# Pairing a minibinder with the exposed strands of a sugar phosphate isomerase/epimerase

An exposed β-strand poses a double chemical problem: its backbone needs hydrogen-bond partners, while the hydrophobic side chains around it need cover from water. This site on a sugar phosphate isomerase/epimerase from Brevibacillus presented such strands, flanked by helices and charged residues, to a 69-residue minibinder. All structures and outcomes here came from computation, not from measurements of binding.

Target sequence: MESVKELKPAYVLFHYPKPVILDNRVNWEKWRFADRREYVYESEYSLAEFAEKSACLFAWLDKKSEEYLFTPVLELDACNRYVYDTQIVEDLLLKHPRVKLCLDTGRLFLQEWIDPYFDAKKVLKKYARYAETIHLWTTKITGDEVAYNHFPALPDCQPGAGWAPIEEYLKIIRTENPTVKIVFEHRSEQISAEQLERCYRWVDQLLHGKMVEA

Starting binder: MKITLEKAIELAKENGGTYDDDYHLGPLETDRFLRVSVVEYPSKDGDYSIRYLFDSDKELVEPAIIFFS

This is the structural model for those sequences.
């Protein structure tokens, strides 16, 4: 942290939870963790321990944020029910408003693909209001494989063809956090410059264009 | 105290980092999505990565962003 202090960063990003807590009911064979060395199964990591360790982490980050004047950002990796079925993390975010989240659209979709208990849209509705940044990219599932990875989100990439439902995700994000920073984490070389411009225009329209009133 | 794009690129070369001049972020109030250059490199000890973002005028967009693995 001291050498980070001298850089005076805008924000500092950590993956969370750490360790990643894996739902024992799910087949994680195809999952790729951000830190492949730091995971435990839910059966070996109690809710009480998660609550205690998370409270310590948030308090520590809050203190470091105040001391060094940066925004601590927790990027959600694979989540178990301690994150999506309790109020623990939300209560900590409310208690420590300096601590923010990063939500990654591709990772949310990929977990929903392998985890029948995980609902990416519910997680976005639960957590988008606490996000400092959204990492935006799409991916496609064809059969039982990832066909494209870190792909630019295009209107042509429809959920019915196996693509992540980016339009629905962005509508939730706009509702919950209309000023959130969007970071395009796609690999732009996969498409033409013209198609890349269509990506940016489409996302801009979804987030900032005229809303259709209910 | 602001790092220049040229110095950031130099640091990336020295530390095994990268330079990408077609990265995008937003929203920003007047330009909705800003095209930026990104320079990213690992810290000397490899404990974290440092990212700098520069606008089309080669000005730093915001302070450094730090990523812990």
């Amino acid at each position: 942290m001291e050498s980070v202090k001298e850089l005076k960063p805008a924000y500092v990003l950590f993956h969370y939870p750490k360790p990643v807590i894996l739902d024992n009911r799910v087949n994680w064979e195809k999952w790729r963790f951000a830190d492949r060395r730091e995971y435990v199964y839910e059966s070996e990591y109690s809710l009480a321990e998660f609550a205690e360790k998370s409270a310590c982490l948030f308090a520590w980050l809050d203190k470091k944020s105040e001391e060094y004047l940066f925004t601590p950002v927790l990027e959600l990796d694979a989540c178990n029910r301690y994150v999506y079925d309790t109020q623990i993390v939300e209560d900590l975010l409310l208690k420590h408003p300096r601590v923010k989240l990063c939500l990654d659209t591709g990772r949310l979709f990929l977990q929903e693909w392998i985890d029948p208990y995980f609902d990416a849209k519910k997680v976005l509705k639960k957590y988008a209001r606490y996000a400092e940044t959204i990492h935006l990219w799409t991916t496609k599932i064809t059969g039982d494989e990832v066909a494209y990875n870190h792909f630019p989100a295009l209107p042509d990439c429809q959920p019915g063809a196996g693509w992540a439902p980016i339009e629905e995700y962005l509508k939730i994000i706009r509702t919950e956090n209309p000023t959130v920073k969007i970071v395009f984490e796609h690999r732009s070389e996969q498409i033409s410059a013209e198609q890349l411009e269509r990506c940016y225009r489409w996302v801009d329209q979804l987030l900032h264009g005229k809303m259709v009133e209910a | 105290m602001k790092i220049t794009l040229e110095k950031a690129i130099e640091l990336a070369k020295e530390n095994g980092g990268t330079y990408d001049d077609d990265y995008h972020l937003g929203p920003l109030e007047t330009d909705r999505f800003l095209r930026v250059s990104v320079v990213e490199y690992p810290s000397k000890d490899g404990d974290y990565s440092i990212r700098y973002l520069f606008d089309s005028d080669k000005e730093l967009v915001e302070p450094a962003i730090i990523f812990f693995s």

In the starting model, binder strand 2 paired with the target's backbone at Ile182, and binder strand 5 ran along target Tyr11 to Leu13. Each design was made from the running best, initially this binder, and compared with it.

## The loops at the rim

The first design was Tyr48→Ile + Glu62→Arg. Tyr48 had hydrogen-bonded to target Ser3 and touched Val4, while Glu62 had rested on target Ala10 and formed a salt bridge with Lys181. Predicted affinity fell sharply, and the binder could not be placed reliably. Arginine beside a lysine may have been repulsive, though the loss of the tyrosine could also have mattered.

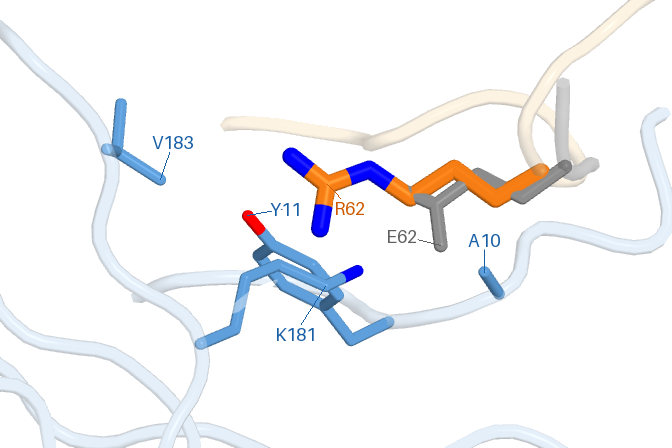
Glu62→Arg overlaid on the earlier pose, with the old side chain gray, the new one orange, and target Ala10, Tyr11, Lys181 and Val183 blue. Throughout, dashed lines are the polar contacts of just the one model drawn; the text goes by what most predictions agree on, which may be fewer bonds.

Asp22→Gly + Glu62→Ala removed the same glutamate and an aspartate that grazed target Ser188, Leu196 and Tyr200. This design ranked lower, again with an uncertain pose. Alanine offers neither charge nor much surface, and glycine may have loosened the loop before strand 2.

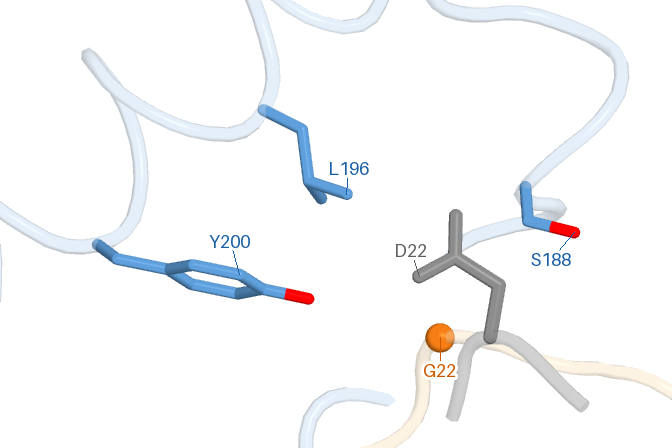
Asp22→Gly near target Ser188, Leu196 and Tyr200.

## The paired strands and their flanks

His24→Ala + Leu25→Val altered strand 2. His24 had lain against target Phe184 and Tyr200, hydrogen-bonding to the latter, and Leu25 had only brushed target Lys181, Ile182 and Phe184. The modelled interaction got stronger, making this the running best. Ala24 still touched target Tyr200, and Val25 settled against target Val183. Valine's preference for strands and a smaller neighbor may together have improved the fit.

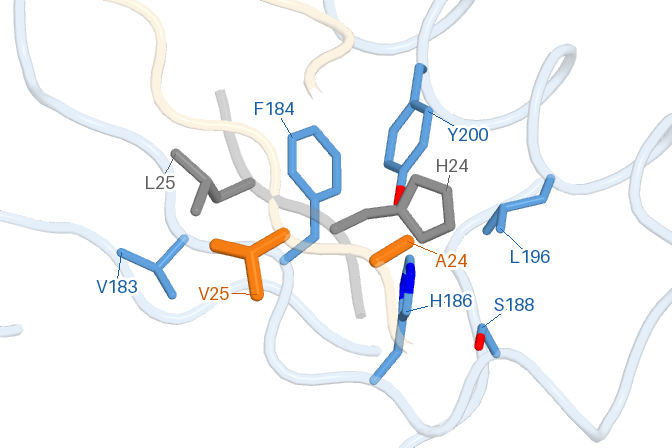
His24→Ala + Leu25→Val by target Val183, Phe184 and Tyr200, with the old binder overlaid on the new pose.

Next came Tyr23→Asp + Ile66→Val. Tyr23 now made only glancing contact with target Phe184 to His186, whereas Ile66 sat among target Val4, Pro9 and Val12, its backbone paired with Tyr11 and Leu13. Predicted affinity rose, and both changes were carried forward. Val66 preserved those contacts and Asp23 stayed peripheral. Elsewhere, binder Val25 reached target Lys181 and binder Arg35 formed a salt bridge with target Glu197, so the benefit may have been indirect.

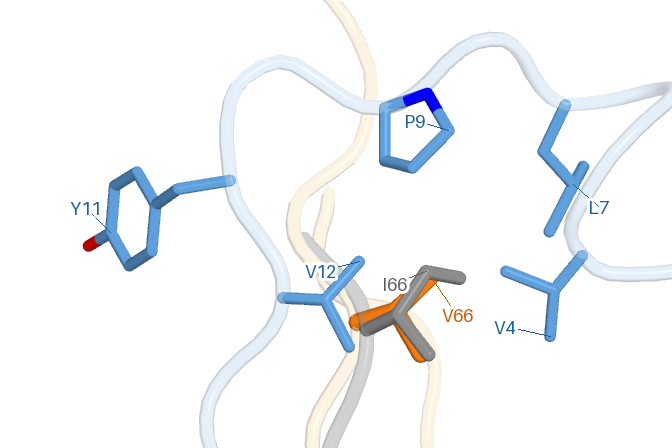
Ile66→Val among target Val4, Leu7, Pro9, Tyr11 and Val12.

Tyr48→Leu + Phe67→Trp replaced rings that touched target Val4 and Leu13, respectively. The pair was predicted to be deleterious. Trp67 added contact with target His135 and a hydrogen bond to Glu75, but Leu48 scarcely reached the target, and backbone bonds to target Ala10 and Tyr11 disappeared. The new contacts probably could not repay the frayed strand pairing.

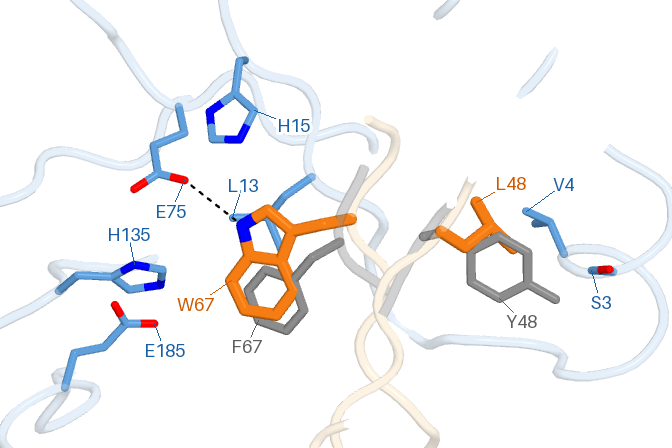
Tyr48→Leu + Phe67→Trp with target Ser3, Val4, Leu13, Glu75 and His135.

In Val66→Ala + Phe68→Leu, both original residues lay against target Val4 and Val12, with the valine also covering target Pro9 and the phenylalanine target Phe14. The modelled interaction weakened. Backbone pairing survived, but neither replacement reached target Val4, and Ala66 lost target Pro9, suggesting that this hydrophobic patch was underfilled.

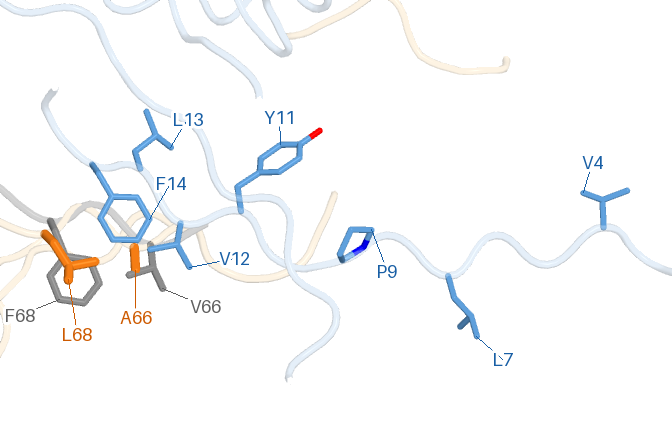
Val66→Ala + Phe68→Leu facing target Val4, Pro9, Val12 and Phe14.

Asp20→Leu + Ser69→Thr changed an aspartate that hydrogen-bonded to target Ser188, close to the like-charged Glu189, and a terminal serine whose backbone bonded to target Lys18. The design ranked far lower. Thr69 kept its bond, while Leu20 merely skimmed target Arg187 and Glu189. The lost polar contact seemed the likelier cause, although it was not isolated.

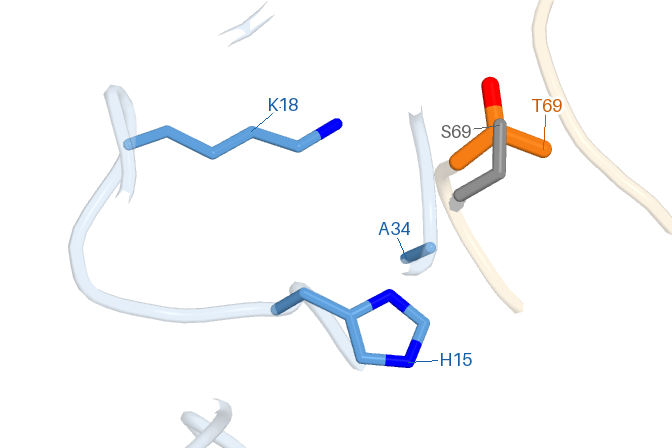
Ser69→Thr near target His15, Lys18 and Ala34.

Ala24→Asp + Val66→Ser involved both pairing strands, where Ala24 faced target Phe184 and Tyr200 and Val66 faced target Val4, Pro9 and Val12. Predicted affinity dropped steeply, and no dependable pose emerged. Both changes put polar groups against largely hydrophobic surfaces, where shedding water would probably be costly.

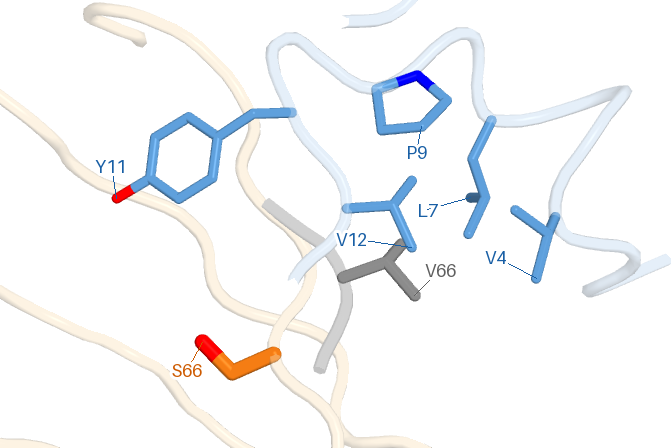
Val66→Ser overlaid on the earlier pose, beside target Val4, Pro9 and Val12.

## Around strand 2 and the target's last helix

Asp23→Arg + Asp47→Leu replaced one aspartate that lightly touched target Phe184, His186 and Tyr200, and another with no consistent target contact. The modelled interaction became much stronger, and this became the running best. Arg23 lay along target Glu185 and His186, hydrogen-bonding to the latter's backbone, while its own backbone bonded to target Tyr200. Binder Ala24 gained backbone pairing with target Phe184. Leu47 stayed out of contact, so position 23 offered the more plausible explanation, though removing negative charge at either site could have helped.

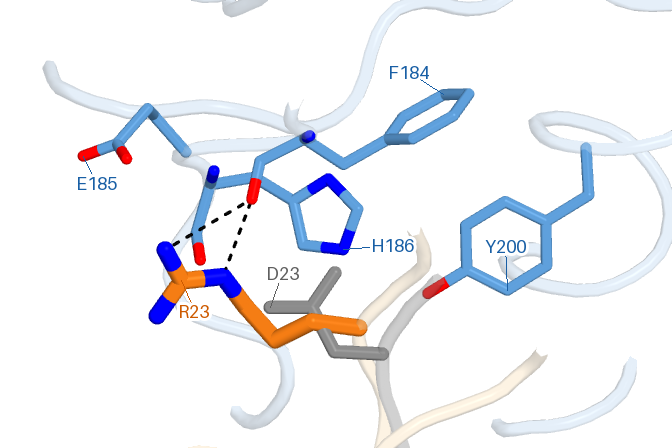
Asp23→Arg beside target Phe184, Glu185, His186 and Tyr200.

Before Pro27→Ile + Arg35→Asp, the proline touched target Thr179, and the arginine leaned on target Tyr200 and formed a salt bridge with Glu197. The combination was predicted to be very harmful. Ile27 found no steady partner, Asp35 hardly reached Tyr200, and binder Arg23 lost its bond to target His186. Charge reversal near the glutamate was a likely contributor.

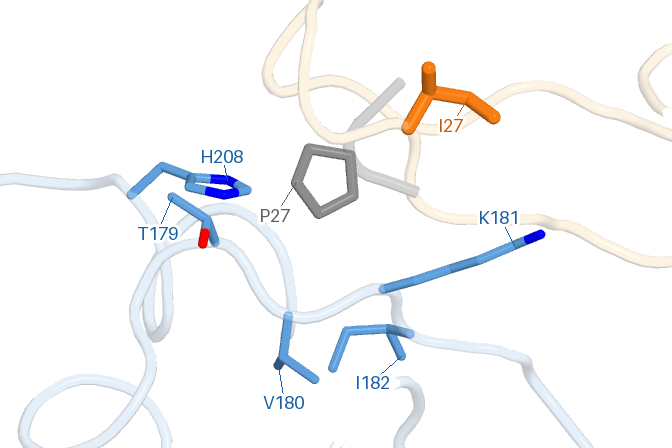
Pro27→Ile near target Thr179, Val180, Lys181 and His208.

Arg23→Pro + Gly26→Asp changed the arginine lying along target Glu185 and His186 and the glycine paired with target Ile182. This design ranked far below the running best and had no trustworthy pose. Proline lacks a backbone NH and may have distorted the strand, while aspartate would have brought charge into hydrophobic surroundings.

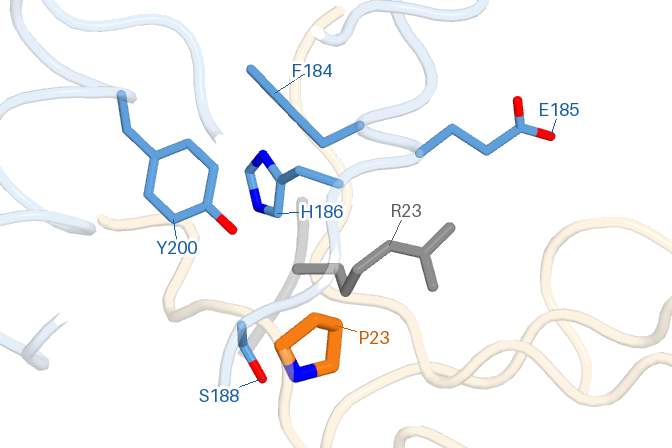
Arg23→Pro with target Phe184, Glu185, His186 and Tyr200.

Pro27→Tyr + Phe68→Met exchanged the proline beside target Thr179 and the ring covering target Val4, Val12 and Phe14. Predicted affinity fell. Tyr27 met target Lys181, but binder Arg32 lost packing against target Asp204 and His208. Met68, like leucine before it, missed target Val4, hinting that the ring's reach mattered.

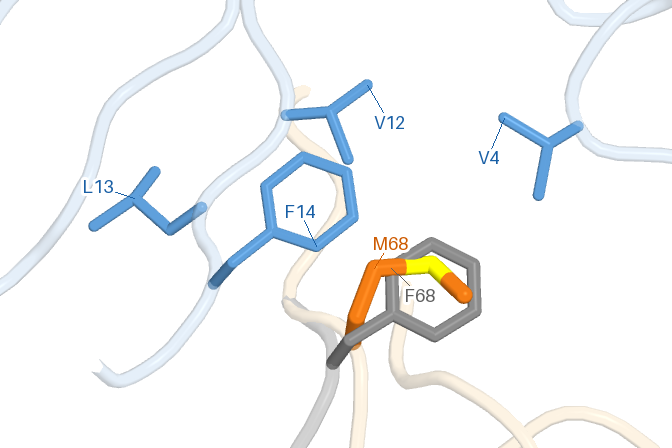
Phe68→Met against target Val4, Val12, Leu13 and Phe14.

With Gly26→Tyr + Phe67→Met, the contacts concerned were a backbone bond to target Ile182 and packing against target Leu13. The result was a weaker modelled interaction. Both contacts persisted, and Tyr26 even reached target Leu207 and His208. However, binder Arg32 let go of target His208 and binder Phe33 of target Ile182, so the tyrosine may have displaced useful neighbors.

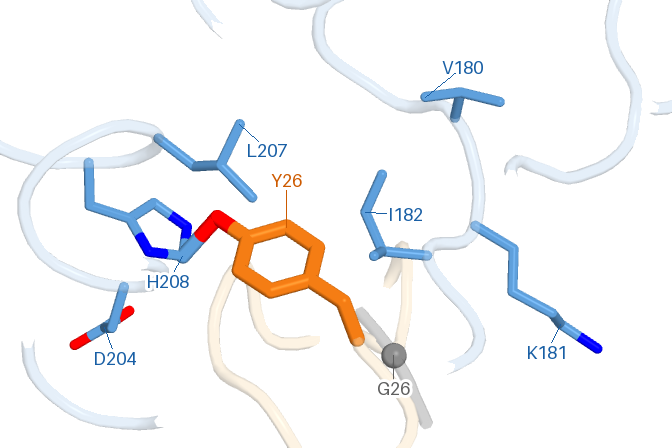
Gly26→Tyr among target Ile182, Leu207 and His208.

Arg23→Gln + Ile65→Val replaced side chains resting on target Glu185 and His186, and on target Tyr11, respectively. The pair was predicted to be neutral and was not kept. Gln23 lay against target Phe184 and Glu185 and retained the bond to the His186 backbone, while Val65 still touched Tyr11. Length and hydrogen bonding therefore seemed more important at position 23 than positive charge.

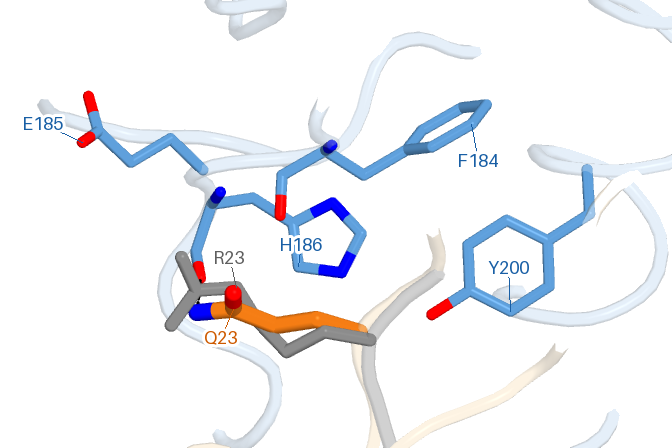
Arg23→Gln alongside target Phe184, Glu185, His186 and Tyr200.

## The hydrophobic patch and the polar margins

Asp21→His + Val66→Phe changed a loop residue that grazed target Ser188 and the valine over target Val4, Pro9 and Val12. Predicted affinity was essentially unchanged, so the running best stood. His21 hydrogen-bonded to Ser188, and Phe66 extended to target Ser3 and Leu7. Binder Tyr48 and Ile50 lost their hold on the same patch, which may have cancelled any gain.

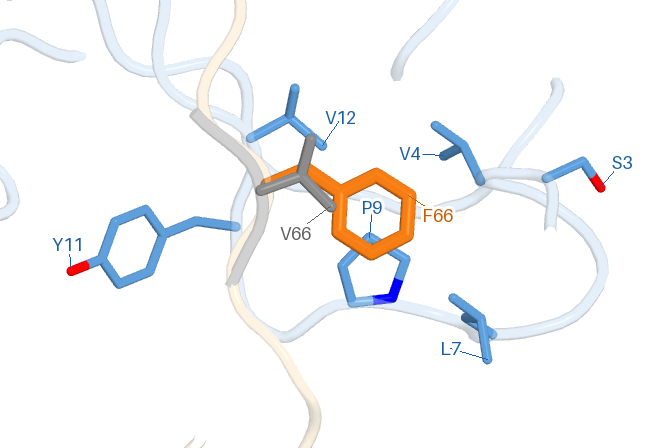
Val66→Phe among target Ser3, Val4, Leu7, Pro9 and Val12.

In Asp20→Ser + Val25→Lys, the aspartate had bonded to the side chain and backbone of target Ser188, and the valine had covered target Lys181 and Val183. The changes were predicted to be strongly deleterious, leaving the pose unresolved. Repulsion between the lysines and poorer bonding to Ser188 were both plausible causes.

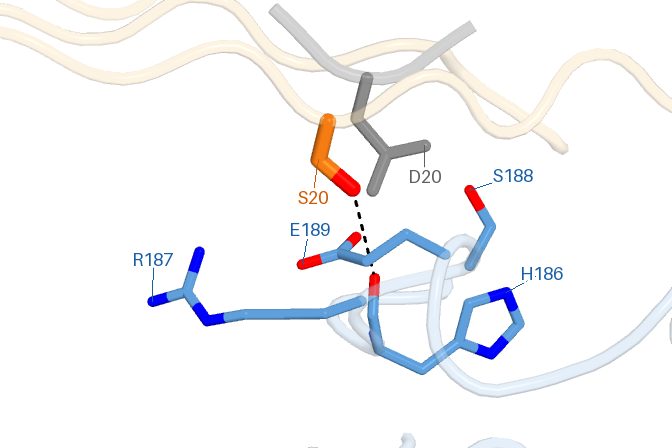
Asp20→Ser near target His186, Arg187, Ser188 and Glu189.

Ile50→His + Glu62→Tyr replaced an isoleucine touching target Leu7 and the glutamate paired with target Lys181. The design ranked about level and was not carried forward. His50 still met Leu7, while Tyr62 spread over target Ala10, Tyr11, Thr133 and Lys181 and hydrogen-bonded to Glu132. That broader contact may have made up for the salt bridge.

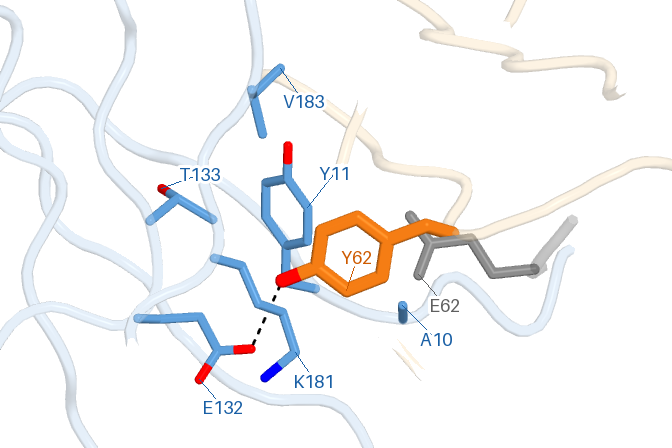
Glu62→Tyr with target Ala10, Tyr11, Glu132, Thr133 and Lys181.

## The whole interface

The best design overall came from Asp23→Arg + Asp47→Leu. Relative to the start it carried Tyr23→Arg + His24→Ala + Leu25→Val + Asp47→Leu + Ile66→Val, and it ranked far higher, with a confidently predicted interface.

Final binder: MKITLEKAIELAKENGGTYDDDRAVGPLETDRFLRVSVVEYPSKDGLYSIRYLFDSDKELVEPAIVFFS

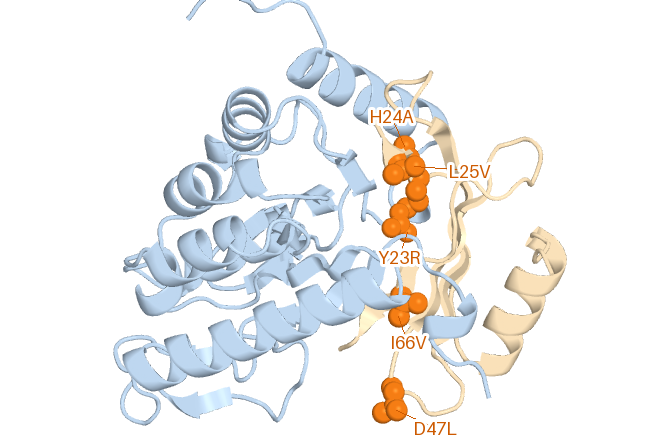
The final complex, with the target pale blue, the binder pale orange, and side chains that differ from the start as orange spheres.

Because changes came in pairs, preferences at single positions remain inferences. The predictions favored intact backbone pairing, from binder positions 24 and 26 to target Phe184 and Ile182, and from positions 64, 66 and 68 to target Ala10, Tyr11 and Leu13. On strand 2 they favored a long hydrogen-bonding side chain at 23 (arginine or glutamine), alanine at 24, valine at 25 and glycine at 26. On strand 5 they favored a hydrophobic residue at least as large as valine at 66, with phenylalanines at 67 and 68.

Around that core, the preferred models kept binder Asp20 on target Ser188, and binder Arg32, Phe33 and Arg35 against the target's last helix, while position 62 accepted glutamate or tyrosine. The predictions argued against proline within strand 2, polar groups on the hydrophobic patches, new like charges beside target Lys181 or Glu197, and bulky side chains that gained contacts at the expense of backbone pairing or their neighbors.